Designing an antibody Fv against a DUF4287 protein

How does an antibody grip a surface where greasy side chains, charges and exposed backbone lie close together? Covering nonpolar groups is generally favorable, but each polar group stripped of water needs a new partner. The largely helical site on this DUF4287 domain-containing protein from Actinomycetes poses that problem. All structures and binding effects here come from prediction, not measurement.

Target: MSFQAYLDNAEKQTGITPRAFLDLAAAKNLTKPGEIIAWLKEEHTLGHGHATAIARLITKGPEFIAEHHTGGAALHLDGLAARP

Starting design: VH: EVQLVQSGAEVKKPGSSVKVSCKASGYTFKDYSISWVRQAPGQGLEWMGEIIPGLGLAYYAQKFQGRVTITADESTSTAYMELSSLRSEDTAVYYCARRLDDDTGILDYWGQGTLVTVSS VL: NFMLTQPHSVSESPGKTVTISCTRSSGSIGRSPVQWYQQRPGSAPTTVIYRNSERRSGVPDRFSGSIDSSSNSASLTISGLKTEDEADYYCQSEDASLQQLVFGGGTKLTVL

Predicted starting complex, target first:
């Protein structure tokens, strides 16, 4: 499962886009990976891999993920309905 | 039918490194994380770290930071644990175990274990 | 971070009941689900209890798990003890803030 696939599946499970998760974490002042993972598991019932992917996105930002985890391919953050 | 099959026992000298393999079958390898747990003779279980193969992300227990490297090869469905700067207290059985992708932290399938003996 | 503390050994006669404790040193025991593993000599561990109280498929119902917030501990209870229950038992949970799994020190159960 690729990084984008983890994000897509988390949206399928929760109804929450990756960008909405970024906004929610910012509103909660969540910056540490372990706190974010715990929050995602407790509040959104996400599995370990899915919570870890979203926490990485939140802590590192989408440009970092594209550079280091997708080979330069930009992430789609705005939801499954907005994808080509 | 989930199986984790580990590489064979090893005898190592102090100061060297060991790399143990864990080949997974019976499930989609990249969908689950793999933990490494060791057990010294007559001692308890000690978690060393994990990898999430689909993300290429590894996490380590504080005790092993700087000495352990955990990797995965998705093309062969194999995880690896490398422990460097070996000492006699690193003599142990090393297990790989699959972590269920949920919020529990359960290790639901275990490899058979690999004995690593560190002696001069 | 936290530790999980178990008694080093427990013993009891066949047919009796034993309880193995697992005390969390800091933070609430209820914060993270507790698993219990059984390990017979020469074998890899196997799961007997997960999510505090759920039995793994194939585990007899004489095995049960619970948590107690007042003592900040989890318990594995084995009723109707059989000689085949003689094994080492480990509790385990997650320290999510440190992104690691934590095992208890293990308990050797002897059935006399």
């Amino acid at each position: 499962m690729s990084f984008q696939a983890y994000l897509d599946n988390a949206e399928k499970q929760t109804g929450i886009t990756p960008r909405a998760f970024l906004d929610l974490a910012a509103a909660k002042n969540l910056t540490k990976p372990g706190e974010i993972i715990a929050w995602l598991k407790e509040e959104h019932t996400l599995g370990h891999g899915h919570a870890t992917a979203i926490a990485r996105l939140i802590t590192k930002g989408p440009e970092f993920i594209a550079e280091h985890h997708t080979g330069g391919a930009a992430l789609h953050l705005d939801g499954l309905a907005a994808r080509p | 039918e989930v199986q984790l099959v580990q590489s064979g026992a090893e005898v190592k000298k102090p100061g060297s490194s060991v790399k143990v393999s864990c080949k997974a079958s019976g499930y989609t390898f990249k969908d689950y994380s793999i933990s490494w747990v060791r057990q010294a003779p007559g001692q308890g279980l000690e978690w060393m770290g994990e990898i999430i193969p689909g993300l290429g992300l590894a996490y380590y227990a504080q005790k092993f930071q700087g000495r352990v490297t955990i990797t995965a090869d998705e093309s062969t469905s194999t995880a690896y644990m490398e422990l460097s700067s070996l000492r006699s207290e690193d003599t142990a059985v090393y297990y790989c175990a699959r972590r269920l992708d949920d919020d529990t932290g359960i290790l639901d399938y275990w490899g058979q274990g690999t004995l690593v003996t560190v002696s001069s | 971070n936290f530790m999980l503390t178990q008694p080093h050994s427990v013993s009891e006669s066949p047919g009796k009941t034993v309880t193995i404790s697992c005390t969390r040193s800091s933070g609430s025991i209820g914060r993270s689900p507790v698993q219990w593993y059984q390990q017979r000599p020469g074998s890899a561990p196997t799961t007997v209890i997960y999510r505090n109280s759920e039995r793994r498929s194939g585990v007899p119902d004489r095995f049960s798990g619970s948590i107690d917030s007042s003592s900040n501990s989890a318990s594995l209870t084995i009723s109707g003890l059989k000689t085949e229950d003689e094994a080492d038992y480990y509790c385990q949970s997650e320290d999510a803030s440190l992104q690691q799994l934590v095992f208890g020190g293990g308990t050797k159960l002897t059935v006399l």

Numbering runs sequentially along each chain. Binder residues are marked VH or VL; unmarked residues are the target's.

1. Problem: VH takes D to F at position 31, L to H at 55 and D to G at 103. VH D31 grazes M1 and Y6, while VH D103 rests against K41. VH L55 nestles among F3, Y6, T52 and A53, its backbone hydrogen-bonded to H69. Is this variant likely to be stickier?

Solution: No, likely far less sticky, with no reliable pose. Putting polar histidine in a nonpolar pocket may contribute, but the edits are confounded.

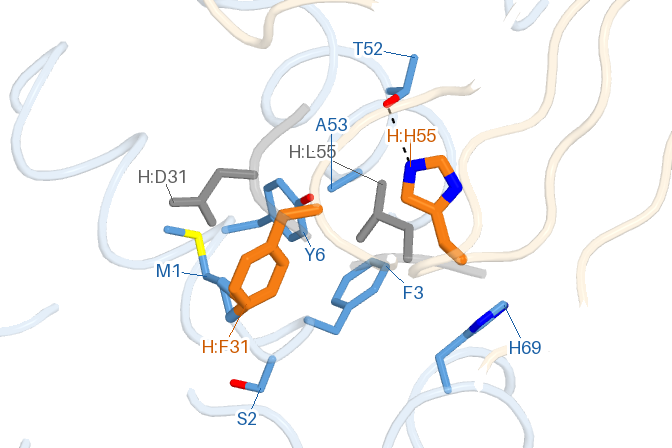
VH L to H at 55 and D to F at 31 near M1, F3 and Y6, with old side chains gray, new ones orange and target residues blue. Here and below, any dashes link polar atoms that lie close in one sampled model; the text goes by what most predictions agree on, which may be fewer bonds.

2. Problem: VH takes K to F at position 30 and E to F at 50; VL takes S to L at 97. VH K30 touches M1, VH E50 hydrogen-bonds to H48, and VL S97 brushes G34. What is the net effect on binding?

Solution: A large predicted loss, and placement becomes uncertain. Depriving H48 of a partner is one possible cause.

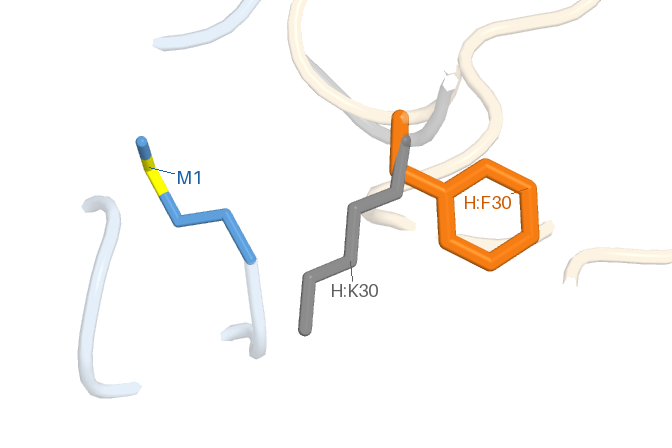
VH K to F at 30 beside M1, overlaid on the earlier design's pose.

3. Problem: Is binding enhanced by S to R at position 97 of VL, where serine only skims G34?

Solution: Yes, predicted binding is enhanced. Arginine forms a salt bridge with E35, and VH D31 settles against M1. Greater reach and positive charge probably help. This becomes the best design so far.

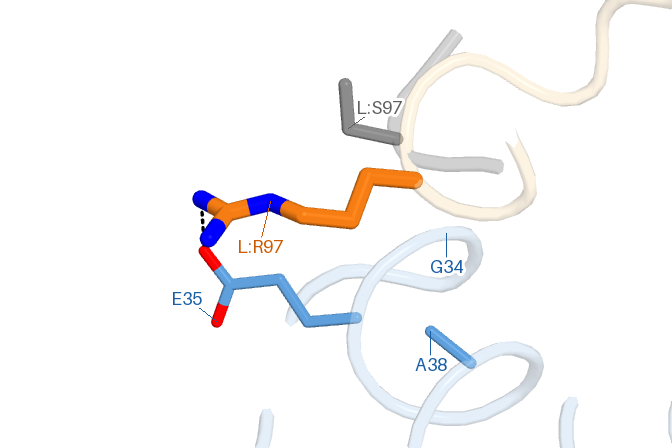
VL S to R at 97, with G34, E35 and A38.

4. Problem: VH G54 lies just within reach of M1, F3 and Y6. Is G to E at position 54 likely to make the binder stickier?

Solution: No, likely much less sticky. No dependable pose emerges; perhaps glutamate crowds the aromatic rings, or the loop needs glycine's flexibility.

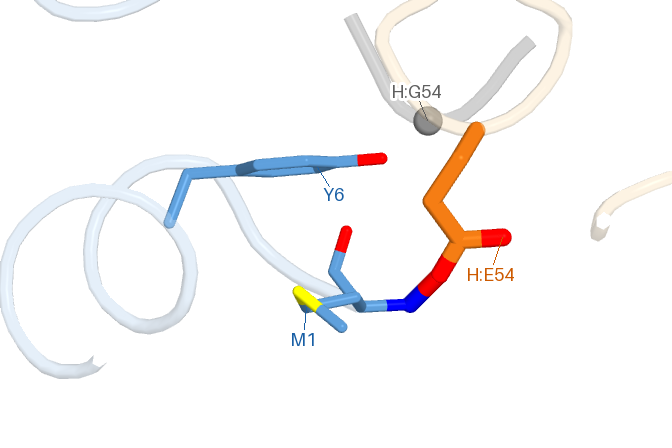
VH G to E at 54, with M1 and Y6.

5. Problem: VL A96 sits against A38. What is the net effect of A to F at position 96?

Solution: Essentially none is predicted, so alanine stays. The ring reaches A38, K41 and E42, but VH D103 leaves K41 and VL Q99 leaves G34. Gains and losses may cancel.

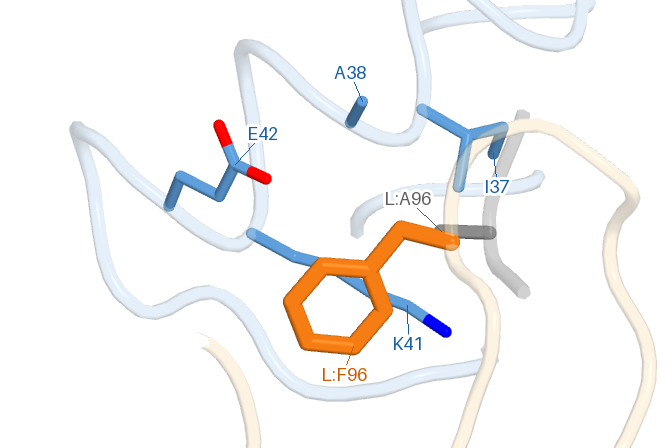
VL A to F at 96, with A38, K41 and E42.

6. Problem: VL E94 makes a salt bridge with K41. Does E to F at position 94 enhance binding?

Solution: No, predicted binding is greatly diminished, and the complex cannot be placed confidently. Presumably K41 misses its countercharge.

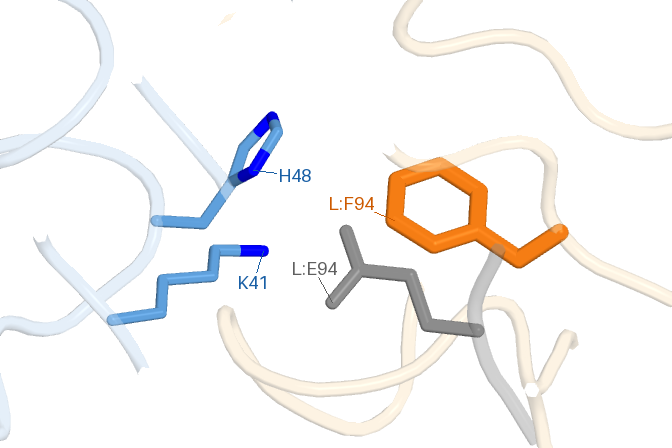
VL E to F at 94, with K41 and H48.

7. Problem: VH takes L to F at position 55, D to I at 101 and D to H at 102. VH L55 occupies the F3/Y6 pocket. VH D101 touches G47 and hydrogen-bonds to H50 and the backbone of H48 and G49. VH D102 pairs backbones with H48. Is a stickier binder likely?

Solution: No, likely a far less sticky one, without a trustworthy pose. Isoleucine cannot reproduce aspartate's hydrogen bonds, though any of these edits could contribute.

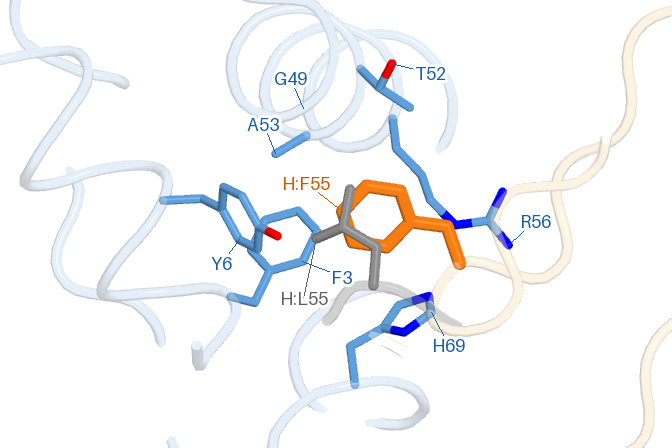
VH L to F at 55, with F3, Y6, T52 and A53.

8. Problem: VH takes P to I at position 53; VL takes A to V at 96 and L to A at 98. Of these, only VL A96 steadily touches the target, at A38. What is the net effect?

Solution: A large predicted gain, and all three edits carry forward. VL V96 meets I37, A38 and K41, while VH K30 gains a backbone hydrogen bond with M1 and VH D103 leaves K41. VH I53 and VL A98 make no lasting target contact but may influence loop shape. No single edit can be credited.

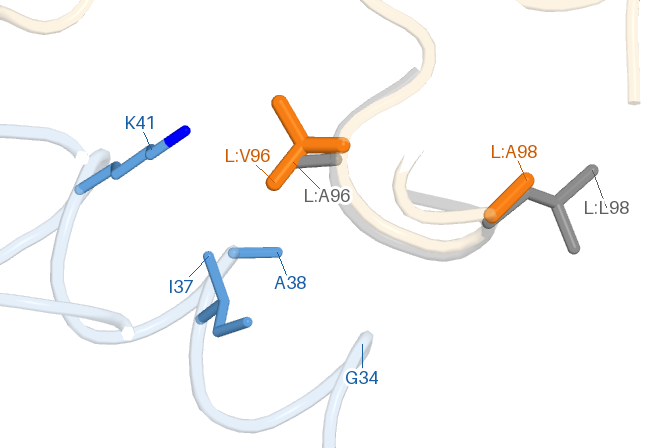
VL A to V at 96 and L to A at 98, with I37, A38 and K41.

9. Problem: Is binding enhanced by L to W at position 55 of VH, in the F3/Y6 pocket?

Solution: No, modelled binding is diminished relative to the best design so far. Tryptophan keeps the pocket contacts and spreads onto R56 and H69, but VH I52 loses H48 and VH L57 loses H69. Its bulk probably displaces its neighbors.

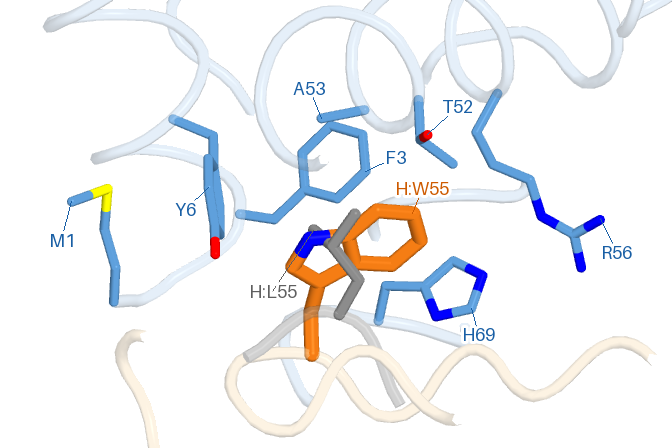
VH L to W at 55, with F3, Y6, R56 and H69.

10. Problem: VH takes I to Q at position 52, R to Q at 99 and D to Y at 101. VH I52 lies against H48 and T52, VH R99 hydrogen-bonds to H48 near the like-charged K41, and VH D101 holds the G47–H50 stretch. Is this likely to be stickier?

Solution: No, likely far less sticky. VH Q52 hydrogen-bonds to H48 and T52, VH Y101 meets Y6 and G49, and VH D102 gains bonds to G49 and H50. However, VH Q99 disengages, VH K30 loses M1 and VH E50 stops packing against H48. These losses apparently outweigh the new bonds.

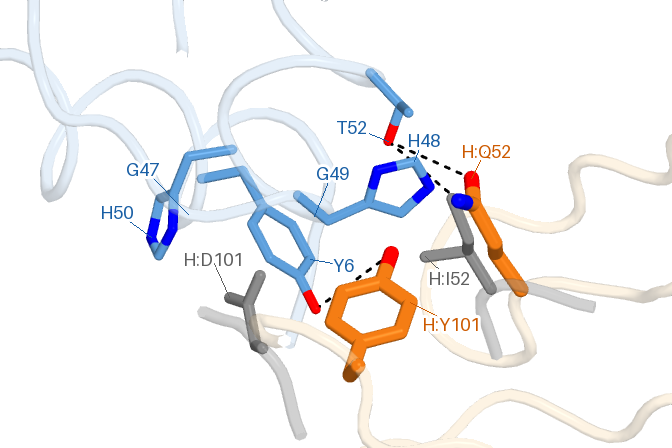
VH D to Y at 101 and I to Q at 52, with Y6, H48, G49 and T52.

11. Problem: What is the net effect of D to G at position 101 of VH alone, removing the carboxylate that bonds to H48, G49 and H50?

Solution: A predicted loss. Glycine makes no stable contact and VH D102 loses its backbone bond to H48, although VH D103 now meets G47. Aspartate probably helps anchor this loop.

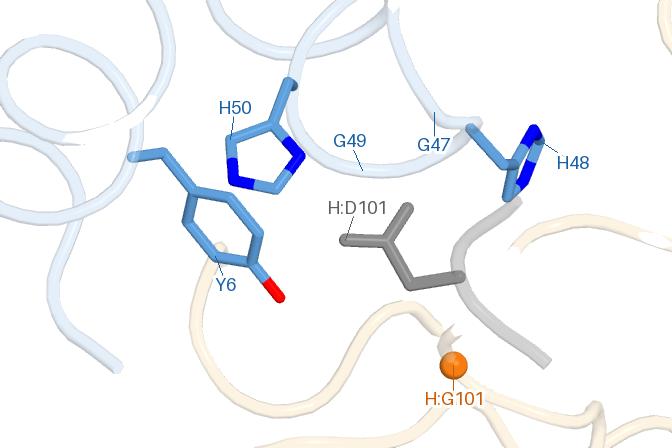
VH D to G at 101, with G47 through H50.

12. Problem: VH takes D to K at position 31, L to A at 57 and D to N at 103. VH D31 hydrogen-bonds to M1's backbone, VH L57 leans on R56 and H69, and VH D103 skims T45 through G47. Is binding enhanced?

Solution: No, it is predicted to diminish. All three replacements make only glancing contact, and VH K30 loses its backbone bond to M1. A looser hold on M1 and reduced packing at VH 57 could both matter.

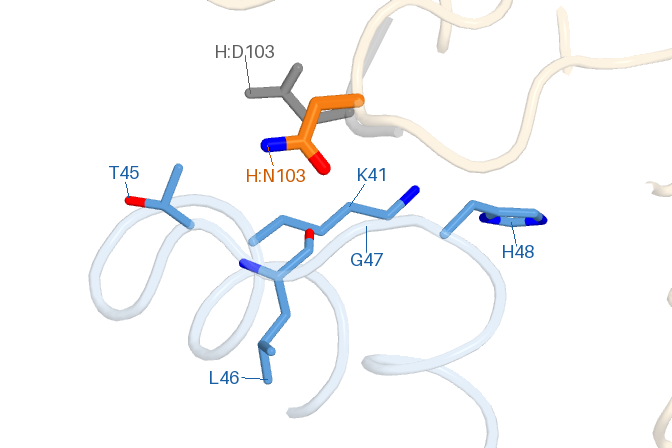
VH D to N at 103, with K41 and T45 through H48.

13. Problem: Is E to W at position 94 of VL, replacing K41's salt-bridge partner, likely to add stickiness?

Solution: No, the variant is likely much less sticky. Tryptophan lies against H48, displacing, it seems, the packing of VH E50 and VH I52. The VH K30 backbone bond to M1 also goes. As with phenylalanine, the missing charge is a plausible cause.

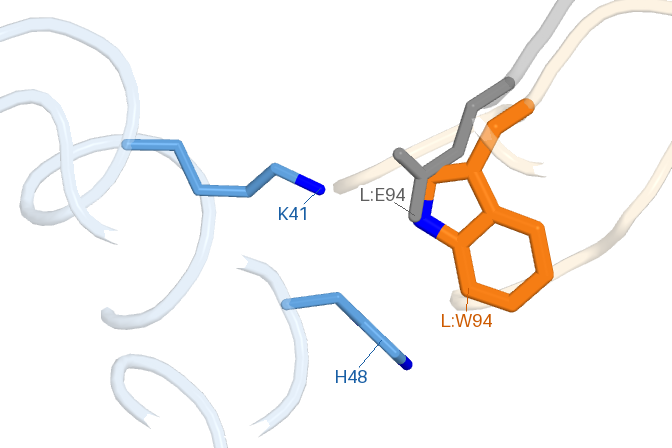
VL E to W at 94, with K41 and H48.

14. Problem: VH L55 contacts F3, Y6, T52 and A53. What is the net effect of L to Q at position 55?

Solution: A large computed loss. Glutamine keeps Y6 and A53 and hydrogen-bonds to T52 and G49's backbone, but abandons F3. Those bonds probably cannot repay the cost of burying an amide.

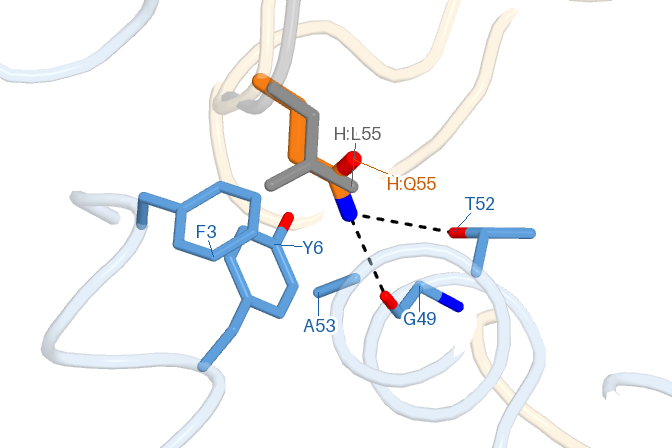
VH L to Q at 55, with F3, Y6, G49 and T52.

15. Problem: VH D31 hydrogen-bonds to M1's backbone. Does D to F at position 31, by itself, enhance binding?

Solution: No, expected binding is diminished. The ring rests on M1, but aspartate's bond disappears, as do the backbone bonds from VH K30 to M1 and VH L55 to H69. Packing seems a poor substitute here.

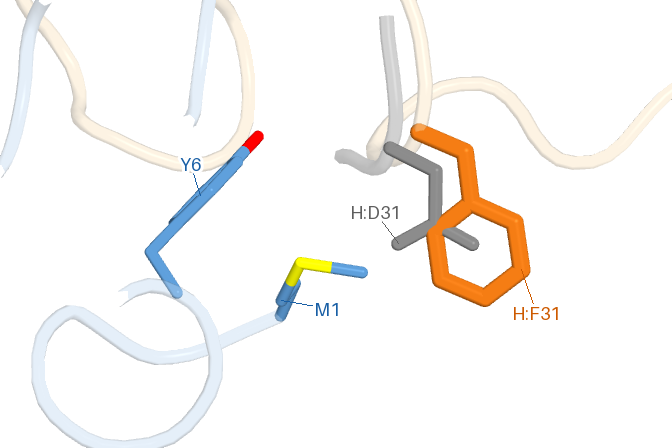
VH D to F at 31, with M1 and Y6.

Variant 8 is the best overall, predicted to bind far better than the start. It carries VH I53 with VL V96, VL R97 and VL A98.

Final design: VH: EVQLVQSGAEVKKPGSSVKVSCKASGYTFKDYSISWVRQAPGQGLEWMGEIIIGLGLAYYAQKFQGRVTITADESTSTAYMELSSLRSEDTAVYYCARRLDDDTGILDYWGQGTLVTVSS VL: NFMLTQPHSVSESPGKTVTISCTRSSGSIGRSPVQWYQQRPGSAPTTVIYRNSERRSGVPDRFSGSIDSSSNSASLTISGLKTEDEADYYCQSEDVRAQQLVFGGGTKLTVL

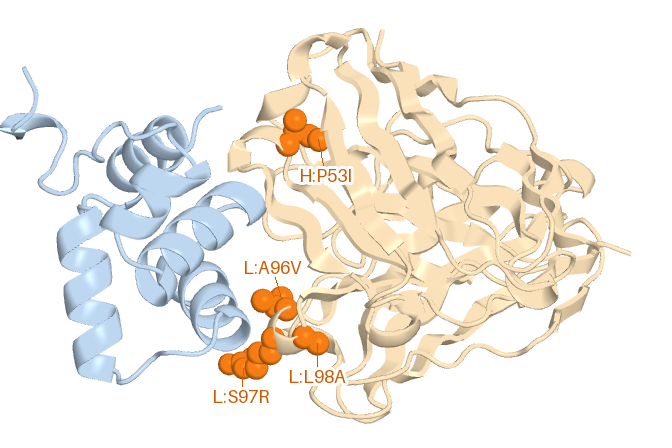
The final complex, with the target pale blue, the binder pale orange and side chains that differ from the start as orange spheres.

The predictions favor a medium-sized nonpolar side chain, leucine, at VH 55 in the F3/Y6 pocket, with glycine beside it at VH 54. They favor carboxylates at VL 94 for K41, VH 101 for H48 through H50, and VH 31 for M1's backbone. VH E50, VH I52 and VH R99 surround H48 and appear worth keeping, though none is edited alone.

Along the G34–K41 helix, arginine is favored over serine at VL 97, although in the final model it lies against G34 and A38 without the E35 salt bridge. Valine at VL 96 is favored in combination with VH I53 and VL A98. The predictions argue against replacing the paired carboxylates with aromatic rings, putting bulky or polar groups in the leucine pocket, or assuming that extra contacts mean tighter binding.